# Minibinder mutations against a Deinococcus aminoglycoside phosphotransferase domain-containing protein

The target is the aminoglycoside phosphotransferase domain-containing protein of Deinococcus sp. KSM4-11.

Target sequence: MPGDLLVDTLWRDPTSAERLGLRLGELHAWLHAWHVPDAICQVLRLPDDAPVQGKALLHLDLHLLNVLVHGGQLGTVLDWEGARLGDARLDVARTLSILSVDPAILALSPEHRQAVRRLRRAYLEAYSRATEVTSDGLAPFLAWAGRYLIKDLSGKVEDGTLDPARRWTRAWLRRAAGQRPS

Starting binder: MIRKIIDSSDNSSDFYKKLYKERKKFTPKEFKISNLFSIFYQLDEINKALSDKEKFEIILEAYDKL

Co-folded model of the target and the binder:
């Protein structure tokens, strides 16, 4: 489907970062609020041993390269091949981890990294407002997402470039452990 | 507009082509709904498991709730 990628729109006009982030958070929250029909649940569920918690449609790879923009509006979301049913917080955490510690993001110029940070902040703000999910409620999911990112990229990138994702994972594991009642 | 395109479409493939052709006229809500249909085409297991009638019914139900 033709259209500009979200990343290309952001680079063309970095002052749009907050507006694009707000729209992405709203879109993602809307997708997670959609009640997935039983016919799709029966097909999309994978034959894994782990039980499925939650019934939201998860993209699990939503980021700047997987969204088209048309006329200033977010359009088609691409690359649904990894989709699952599950807890929407897994999906949010995946997006946040990619936009924070993916080696491709960390390799960006300082100006582009700043634009991504503004977009990421606005994304979480909009998602949280629509769903009441908070960053504190995300800690164990953010740790999971860090491990996911490391596993997904192992053997595909220089291993040292994954050190920020390893630090991310450890930090969120510590935060999640500190939140447990004793 | 989504209803008109569904009504004039022979099948889901024809619908997708016409939807793309009309995208310049879409409102933000129509873009949201168009994402649900693109999911049907991007997830092979869903695309194969649902008839065109079922896909259109799901799209219209979601559209009517917006």
């Amino acid at each position: 489907m033709p259209g500009d990628l979200l990343v290309d729109t952001l680079w063309r006009d970095p002052t749009s970062a907050e507006r694009l982030g707000l729209r992405l958070g709203e879109l993602h929250a809307w997708l997670h609020a959609w009640h997935v029909p039983d016919a799709i649940c029966q097909v999309l569920r994978l034959p894994d041993d782990a039980p499925v918690q939650g019934k939201a449609l998860l993209h699990l790879d939503l980021h700047l390269l997987n969204v088209l923009v048309h006329g200033g509006q977010l359009g088609t979301v691409l690359d649904w091949e990894g989709a699952r049913l599950g807890d929407a917080r897994l999906d949010v955490a995946r997006t946040l981890s990619i936009l924070s510690v993916d080696p491709a993001i960390l390799a960006l110029s300082p100006e582009h990294r700043q634009a991504v940070r503004r977009l990421r902040r606005a994304y979480l703000e909009a998602y949280s407002r629509a769903t009441e999910v908070t960053s504190d409620g995300l800690a164990p999911f953010l740790a999971w997402a860090g491990r996911y990112l490391i596993k997904d990229l192992s053997g595909k990138v220089e291993d040292g470039t994954l050190d920020p994702a390893r630090r991310w994972t450890r930090a969120w594991l510590r935060r999640a452990a500190g939140q447990r009642p004793s | 507009m989504i209803r008109k395109i569904i009504d004039s479409s022979d099948n889901s493939s024809d619908f997708y082509k016409k939807l793309y052709k009309e995208r310049k006229k879409f409102t933000p809500k129509e873009f949201k709904i168009s994402n649900l249909f693109s999911i049907f085409y991007q997830l092979d297991e869903i695309n194969k498991a649902l008839s065109d009638k079922e896909k259109f019914e799901i799209i219209l139900e979601a559209y009517d709730k917006l």

All structures and binding outcomes here are computational estimates, and none has been measured.

## 1. I58K+L66A

The predicted effect of I58K+L66A is unfavorable for binding, so the starting binder remains the reference, the best design so far. Both mutations remove hydrophobic surface, from the binder's fifth helix and its C-terminus. Neither design docks reliably, so contacts cannot explain the difference.

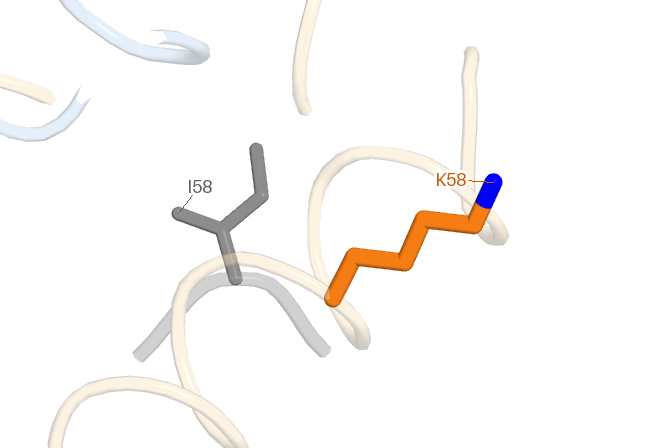
I58K with the old binder overlaid on the new pose, old side chain gray and new orange; target residues, blue in close-ups, are too distant to draw. Throughout, dashed lines are the polar contacts of just the one model drawn; the text counts only contacts that most of the models share.

## 2. P28E

P28E versus the reference: the predicted advantage goes to the mutant, which becomes the reference. The binder now has a defined pose, but its E28 sits near the like-charged target E26, which does not explain a gain. Removing proline may suit the binder's third helix.

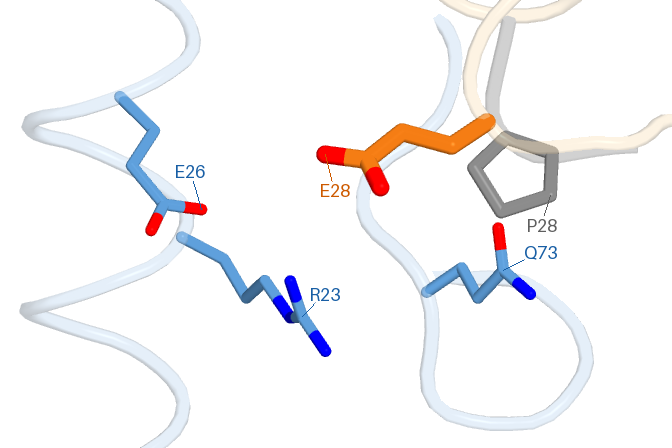
P28E with target R23, E26 and Q73.

## 3. L36S

Within the binder, L36S greatly decreases predicted affinity and is dropped. Binder L36, in the third helix, lies against target W30 and W34, whereas the serine mutant has no dependable pose. A small polar side chain probably cannot cover these aromatic rings as leucine does.

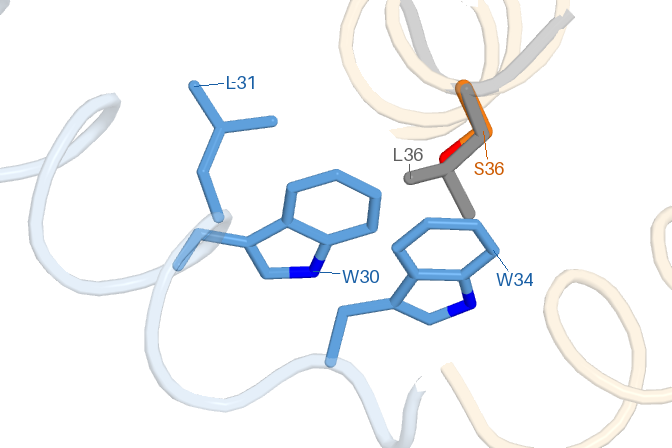
L36S with target W30, L31 and W34.

## 4. N35D+L66F

The modelled effect of N35D+L66F on binding is unfavorable, and the reference stands. Binder N35 hydrogen-bonds to the backbone of target G75 and V77, and binder L66 touches target W30. The mutant's placement is uncertain. Aspartate lacks asparagine's hydrogen-bond donor, which may matter, but the bulkier F66 could also be responsible.

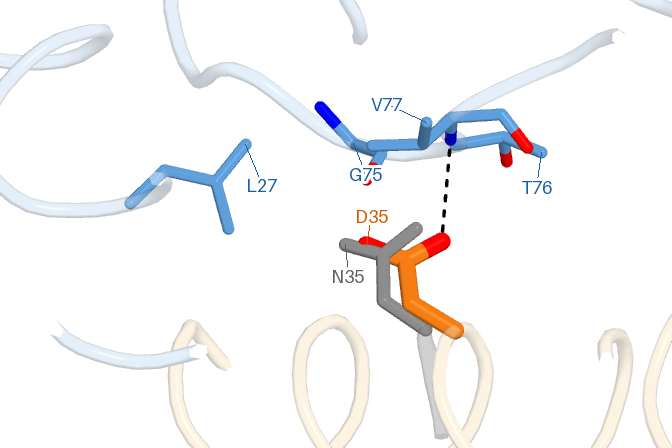
N35D with target L27, G75, T76 and V77.

## 5. I39V+F40H

Against I39V+F40H, the reference holds a large predicted advantage and is kept. In the third helix, binder I39 contacts target L57 and W80, while binder F40 meets target I40. The mutant no longer docks convincingly. Shrinking one side chain and making the other more polar plausibly weakens this hydrophobic patch.

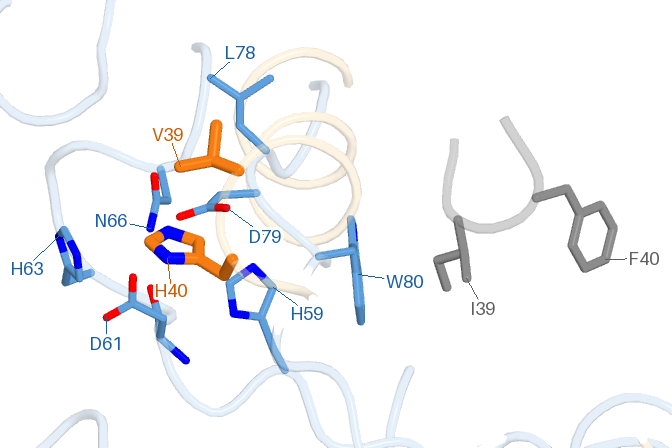
I39V+F40H overlaid on the earlier design's pose, with target residues including L78, D79 and W80.

## 6. A49F

A49F lowers the binder's expected affinity and is not kept. Binder A49, in the fourth helix, only grazes target V43, and with phenylalanine the pose becomes unreliable. There may be too little room for a ring, though no contact demonstrates this.

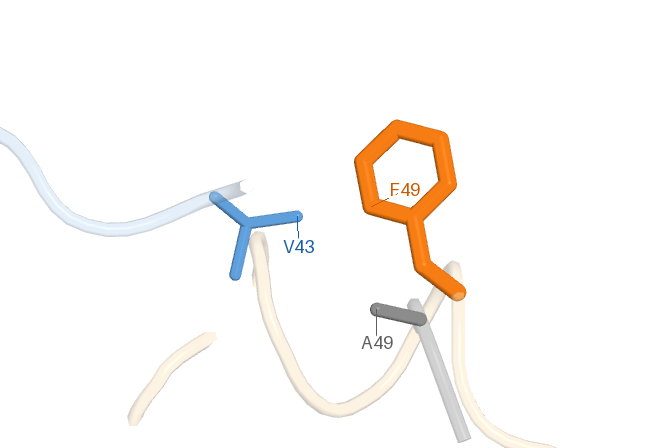
A49F with target V43.

## 7. N35S+I39F

The predicted effect of N35S+I39F is strongly favorable for binding, making this mutant the reference. Binder S35 keeps the hydrogen bond to the target V77 backbone, gives up the one to G75, and bonds through its own backbone to target W80. Binder F39 retains target L57 and W80 and also reaches I40, L44 and A83. Elsewhere, binder Y20 gains target M1, and binder F26 gains target H70 and G75.

The ring seems to fill the hydrophobic patch more fully, but the two mutations are not tested separately.

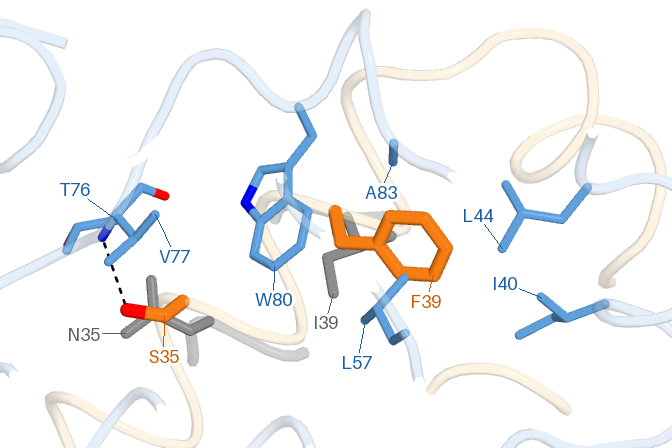
N35S+I39F with target I40, L44, L57, V77, W80 and A83.

## 8. F31N+I46T

F31N+I46T versus the reference: the reference wins by a wide predicted margin and stays. Binder F31, in the third helix, covers target L27, V67 and L74 through V77. N31 touches only G75 and hydrogen-bonds to the L74 backbone. In the binder's fourth helix, T46 loses the hold that I46 has on target I40.

Binder Q42, L43 and N47 gain contacts, while F26 and K32 lose some. Reduced hydrophobic contact at either mutated site could contribute to the drop.

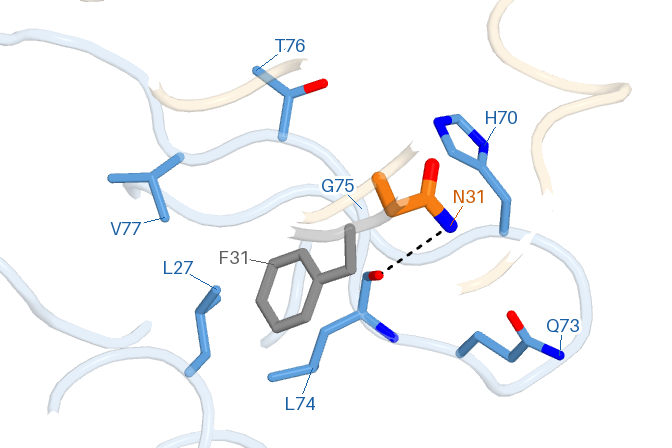
F31N with target L27, L74, G75, T76 and V77.

## 9. L66V

L66V decreases computed affinity and is set aside. Both leucine and valine at the binder's C-terminus touch target W30. Farther away, binder F40 loses target I40, and binder Q42 loses its hydrogen bonds to the backbone of target D79 and W80. The shorter side chain may shift how the binder sits.

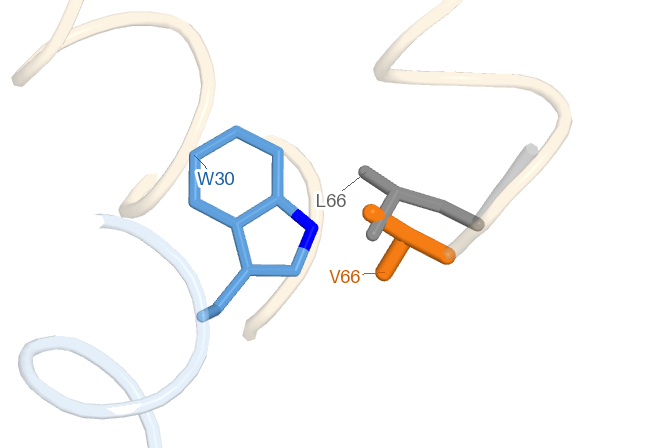
L66V with target W30.

## 10. E28L+F31N+K48G

The expected effect of E28L+F31N+K48G on binding is strongly unfavorable, leaving the reference in place. Binder E28 forms a salt bridge with target R23 in the reference, whereas L28 merely brushes target L74. Binder N31 again trades broad ring contact for a hydrogen bond to the target L74 backbone. Binder position 48 makes no lasting contact either way, though glycine could loosen the fourth helix. The individual effects cannot be separated.

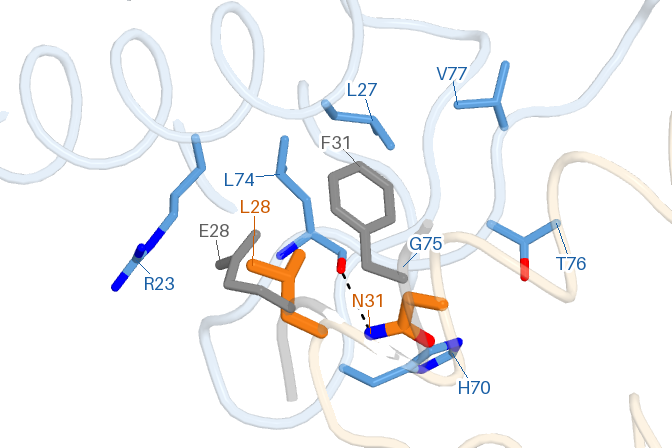
E28L and F31N with target R23, L27, L74 and G75.

## 11. R23Y

Between R23Y and the reference, the predicted advantage lies with the reference, which is retained. In the binder's second helix, tyrosine keeps arginine's contact with target H70 and adds target P2. The contacts do not explain the decline, although the lost positive charge may matter.

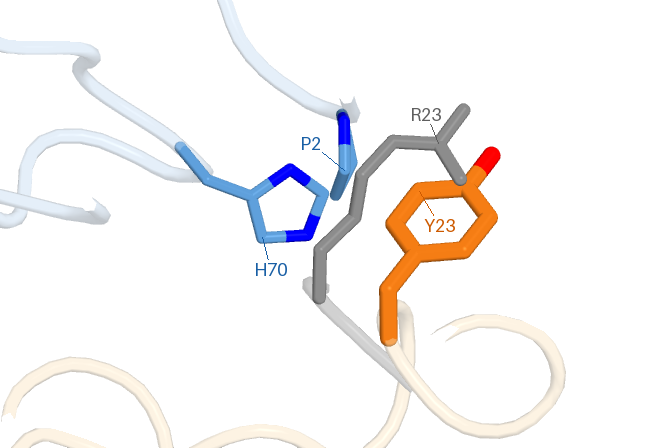
R23Y with target P2 and H70.

## 12. Y16S+S38M+F39W

Y16S+S38M+F39W sharply reduces modelled affinity and is discarded. Binder S16 loses tyrosine's faint contact with target T76 and L78. Binder M38 rests on target T76 but lacks serine's hydrogen bond to the V77 backbone. Binder W39 gains target W34 while losing L44 and A83, and binder F26 and F31 also shed contacts. Tryptophan may fit the patch less well than phenylalanine, but the other mutations could account for the result.

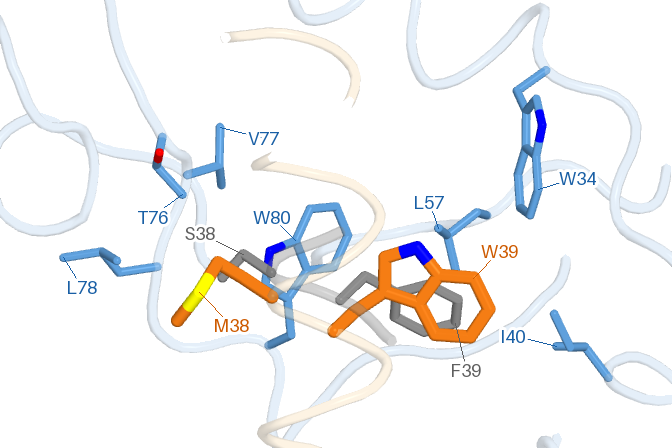
S38M and F39W with target W34, I40, L57, T76, V77 and W80.

## 13. E28F+S34R+A62G

The predicted effect of E28F+S34R+A62G is highly unfavorable for binding, and the reference is unchanged. Binder F28 lies against target R23, E26 and L27 but cannot form the salt bridge. Binder R34 still touches target T76, without serine's hydrogen bond, and binder G62 loses alanine's contact with target W30. Any of these losses could contribute.

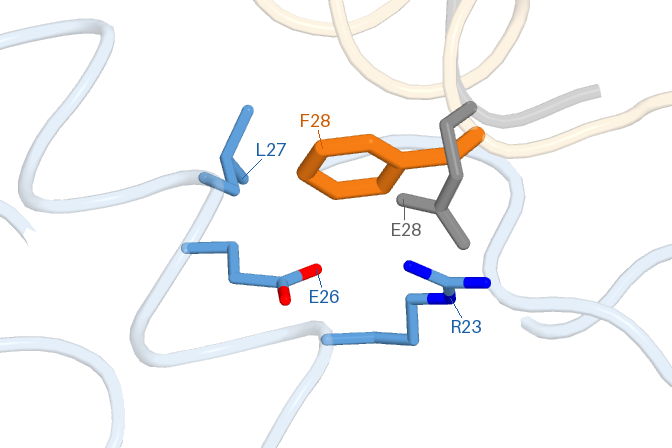
E28F with target R23, E26 and L27.

## 14. F31N+L43F+D44N

F31N+L43F+D44N versus the reference: the mutant has the predicted advantage and becomes the reference. Binder N31 again hydrogen-bonds to the target L74 backbone in place of the ring's wider contacts. In the loop after the third helix, binder F43 keeps leucine's contact with target E81 and adds L44 and A83. Binder position 44 has no stable contact before or after.

Binder R23 gains a salt bridge with target D4, while binder E28 loses its bridge and F26 leaves target H70 and G75. F31N also appears in mutants 8 and 10, so its effect may depend on its companions. The added hydrophobic contact from F43 is a plausible but unisolated source of the gain.

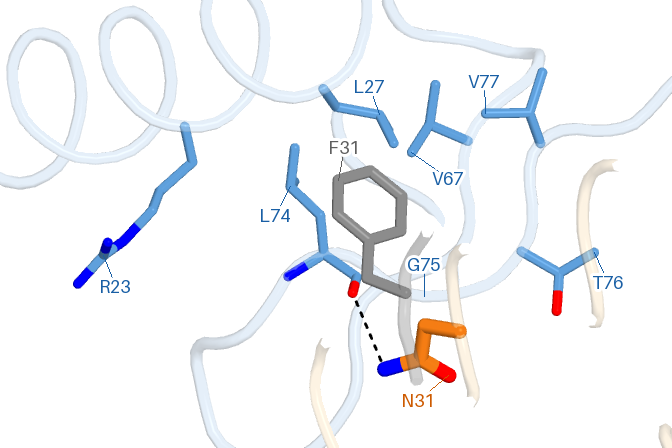
F31N with target L27, V67, L74, G75, T76 and V77.

## 15. K25Y+E30D+N47S

K25Y+E30D+N47S greatly lowers predicted affinity and is not carried forward. These positions, in the binder's second, third and fourth helices, make no lasting target contact in either design. Binder S38 gains a hydrogen bond to the target V77 backbone, but binder Q42 loses one to target W80, and binder I46 loses target L44. The effect appears indirect.

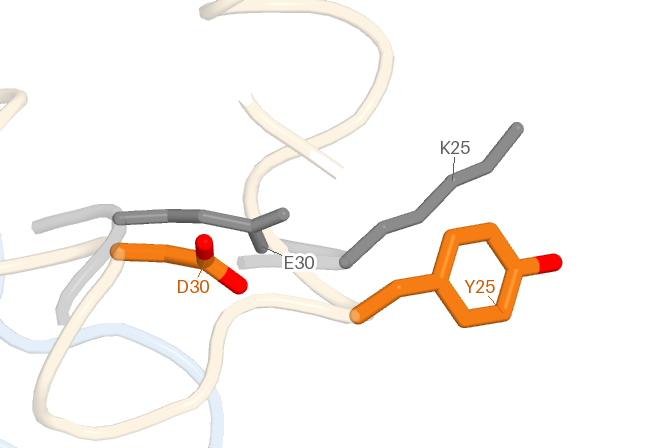
K25Y and E30D, with no target residue near enough to draw.

## 16. K25Y+N47S

The computed effect of K25Y+N47S on binding is strongly unfavorable, so the reference stays and E30D is not needed for a large drop. Neither mutated residue engages the target. Binder S38 again bonds to target V77 and binder I46 again loses target L44, while binder S35 loses its backbone bond to target W80. Local contacts offer no explanation, but the binder's shape may be altered.

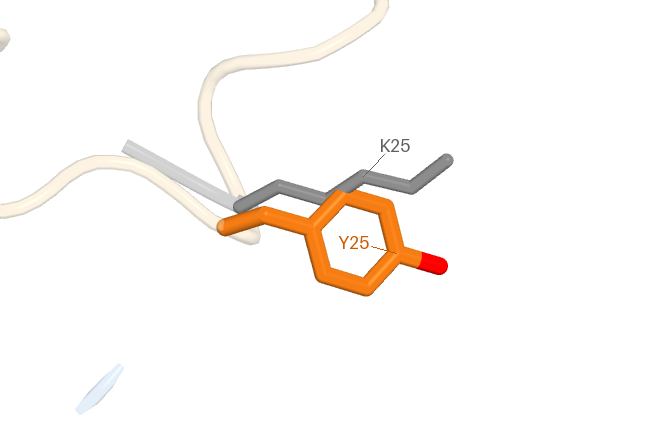
K25Y, with no target residue within drawing range.

## 17. E45R+I58V+A62I

Compared with E45R+I58V+A62I, the reference has the predicted advantage and remains. Binder R45 loses glutamate's marginal contact with target V43. In the fifth helix, binder I58 rests on target W34 and P37, but V58 only skims P37, A39 and I40. Binder I62 meets target W34 more fully than alanine does.

Binder K32, I33 and L36 gain contacts, but the bridge from binder R23 to target D4 disappears. The fifth helix may be sitting differently, with no single mutation clearly responsible.

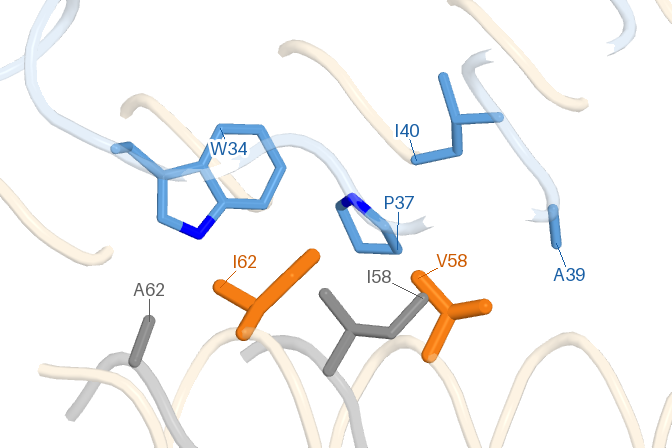
I58V and A62I with target W34, P37, A39 and I40.

## 18. K32V+S35L+L36V

K32V+S35L+L36V markedly decreases expected affinity and is dropped. In the reference, binder K32 touches target W30, binder L36 touches target W30 and W34, and binder S35 hydrogen-bonds to the target V77 backbone. The mutant cannot be placed with confidence. Leucine has no side-chain donor, and the valines are shorter and less suited to a helix, so all three may contribute.

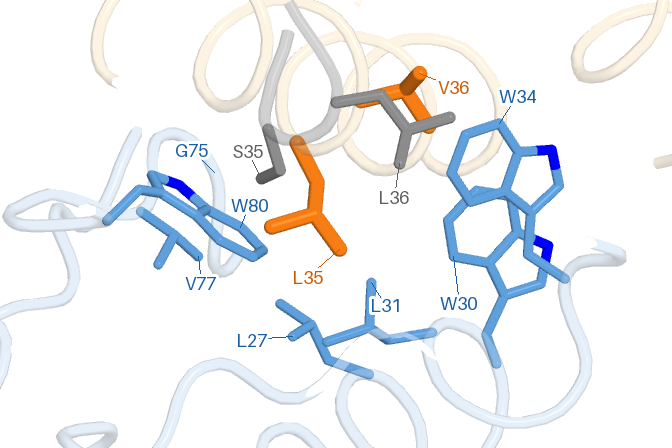
S35L and L36V with target W30, W34, V77 and W80.

## Final design and what the target favors

The best design is mutant 14, carrying P28E+F31N+N35S+I39F+L43F+D44N. It is predicted to bind far better than the starting binder, and its modelled interface is confident.

Final binder: MIRKIIDSSDNSSDFYKKLYKERKKFTEKENKISSLFSFFYQFNEINKALSDKEKFEIILEAYDKL

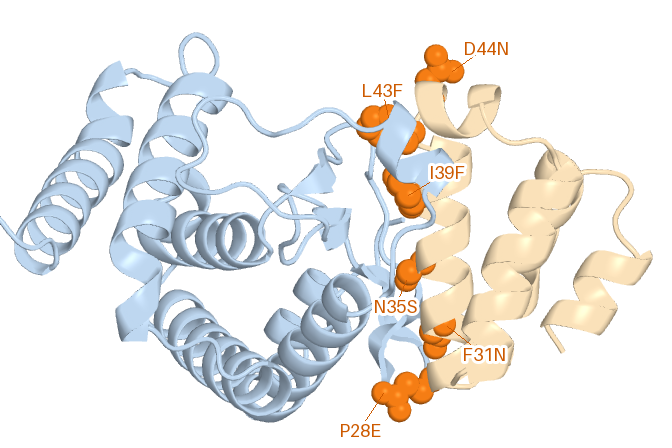
The final complex, with the target pale blue, the binder pale orange and side chains that differ from the start as orange spheres.

The predictions favor an interface centered on the binder's third helix. Hydrophobic side chains carry much of it: binder L36 and L66 at target W30, binder L36, F40 and I58 at target W34, and binder F39, F43 and I46 across the patch formed by target I40, L44, L57, W80 and A83.

Along target L74 through W80, the predictions favor neutral polar side chains. Binder N31, S35 and Q42 hydrogen-bond to the target backbone, and binder S34 to target T76, although N31 is favored only alongside L43F+D44N. At the periphery, they favor arginine at binder position 23, near target D4, and glutamate at 28.

The predictions argue against serine at binder position 36, valine at 66, phenylalanine at 49, tyrosine at 23 and the K25Y+N47S pair. More tentatively, since the evidence comes from combined mutations, they disfavor shrinking binder residues 39, 46 or 58, tryptophan at 39, and bulky or charged replacements at 34 and 35.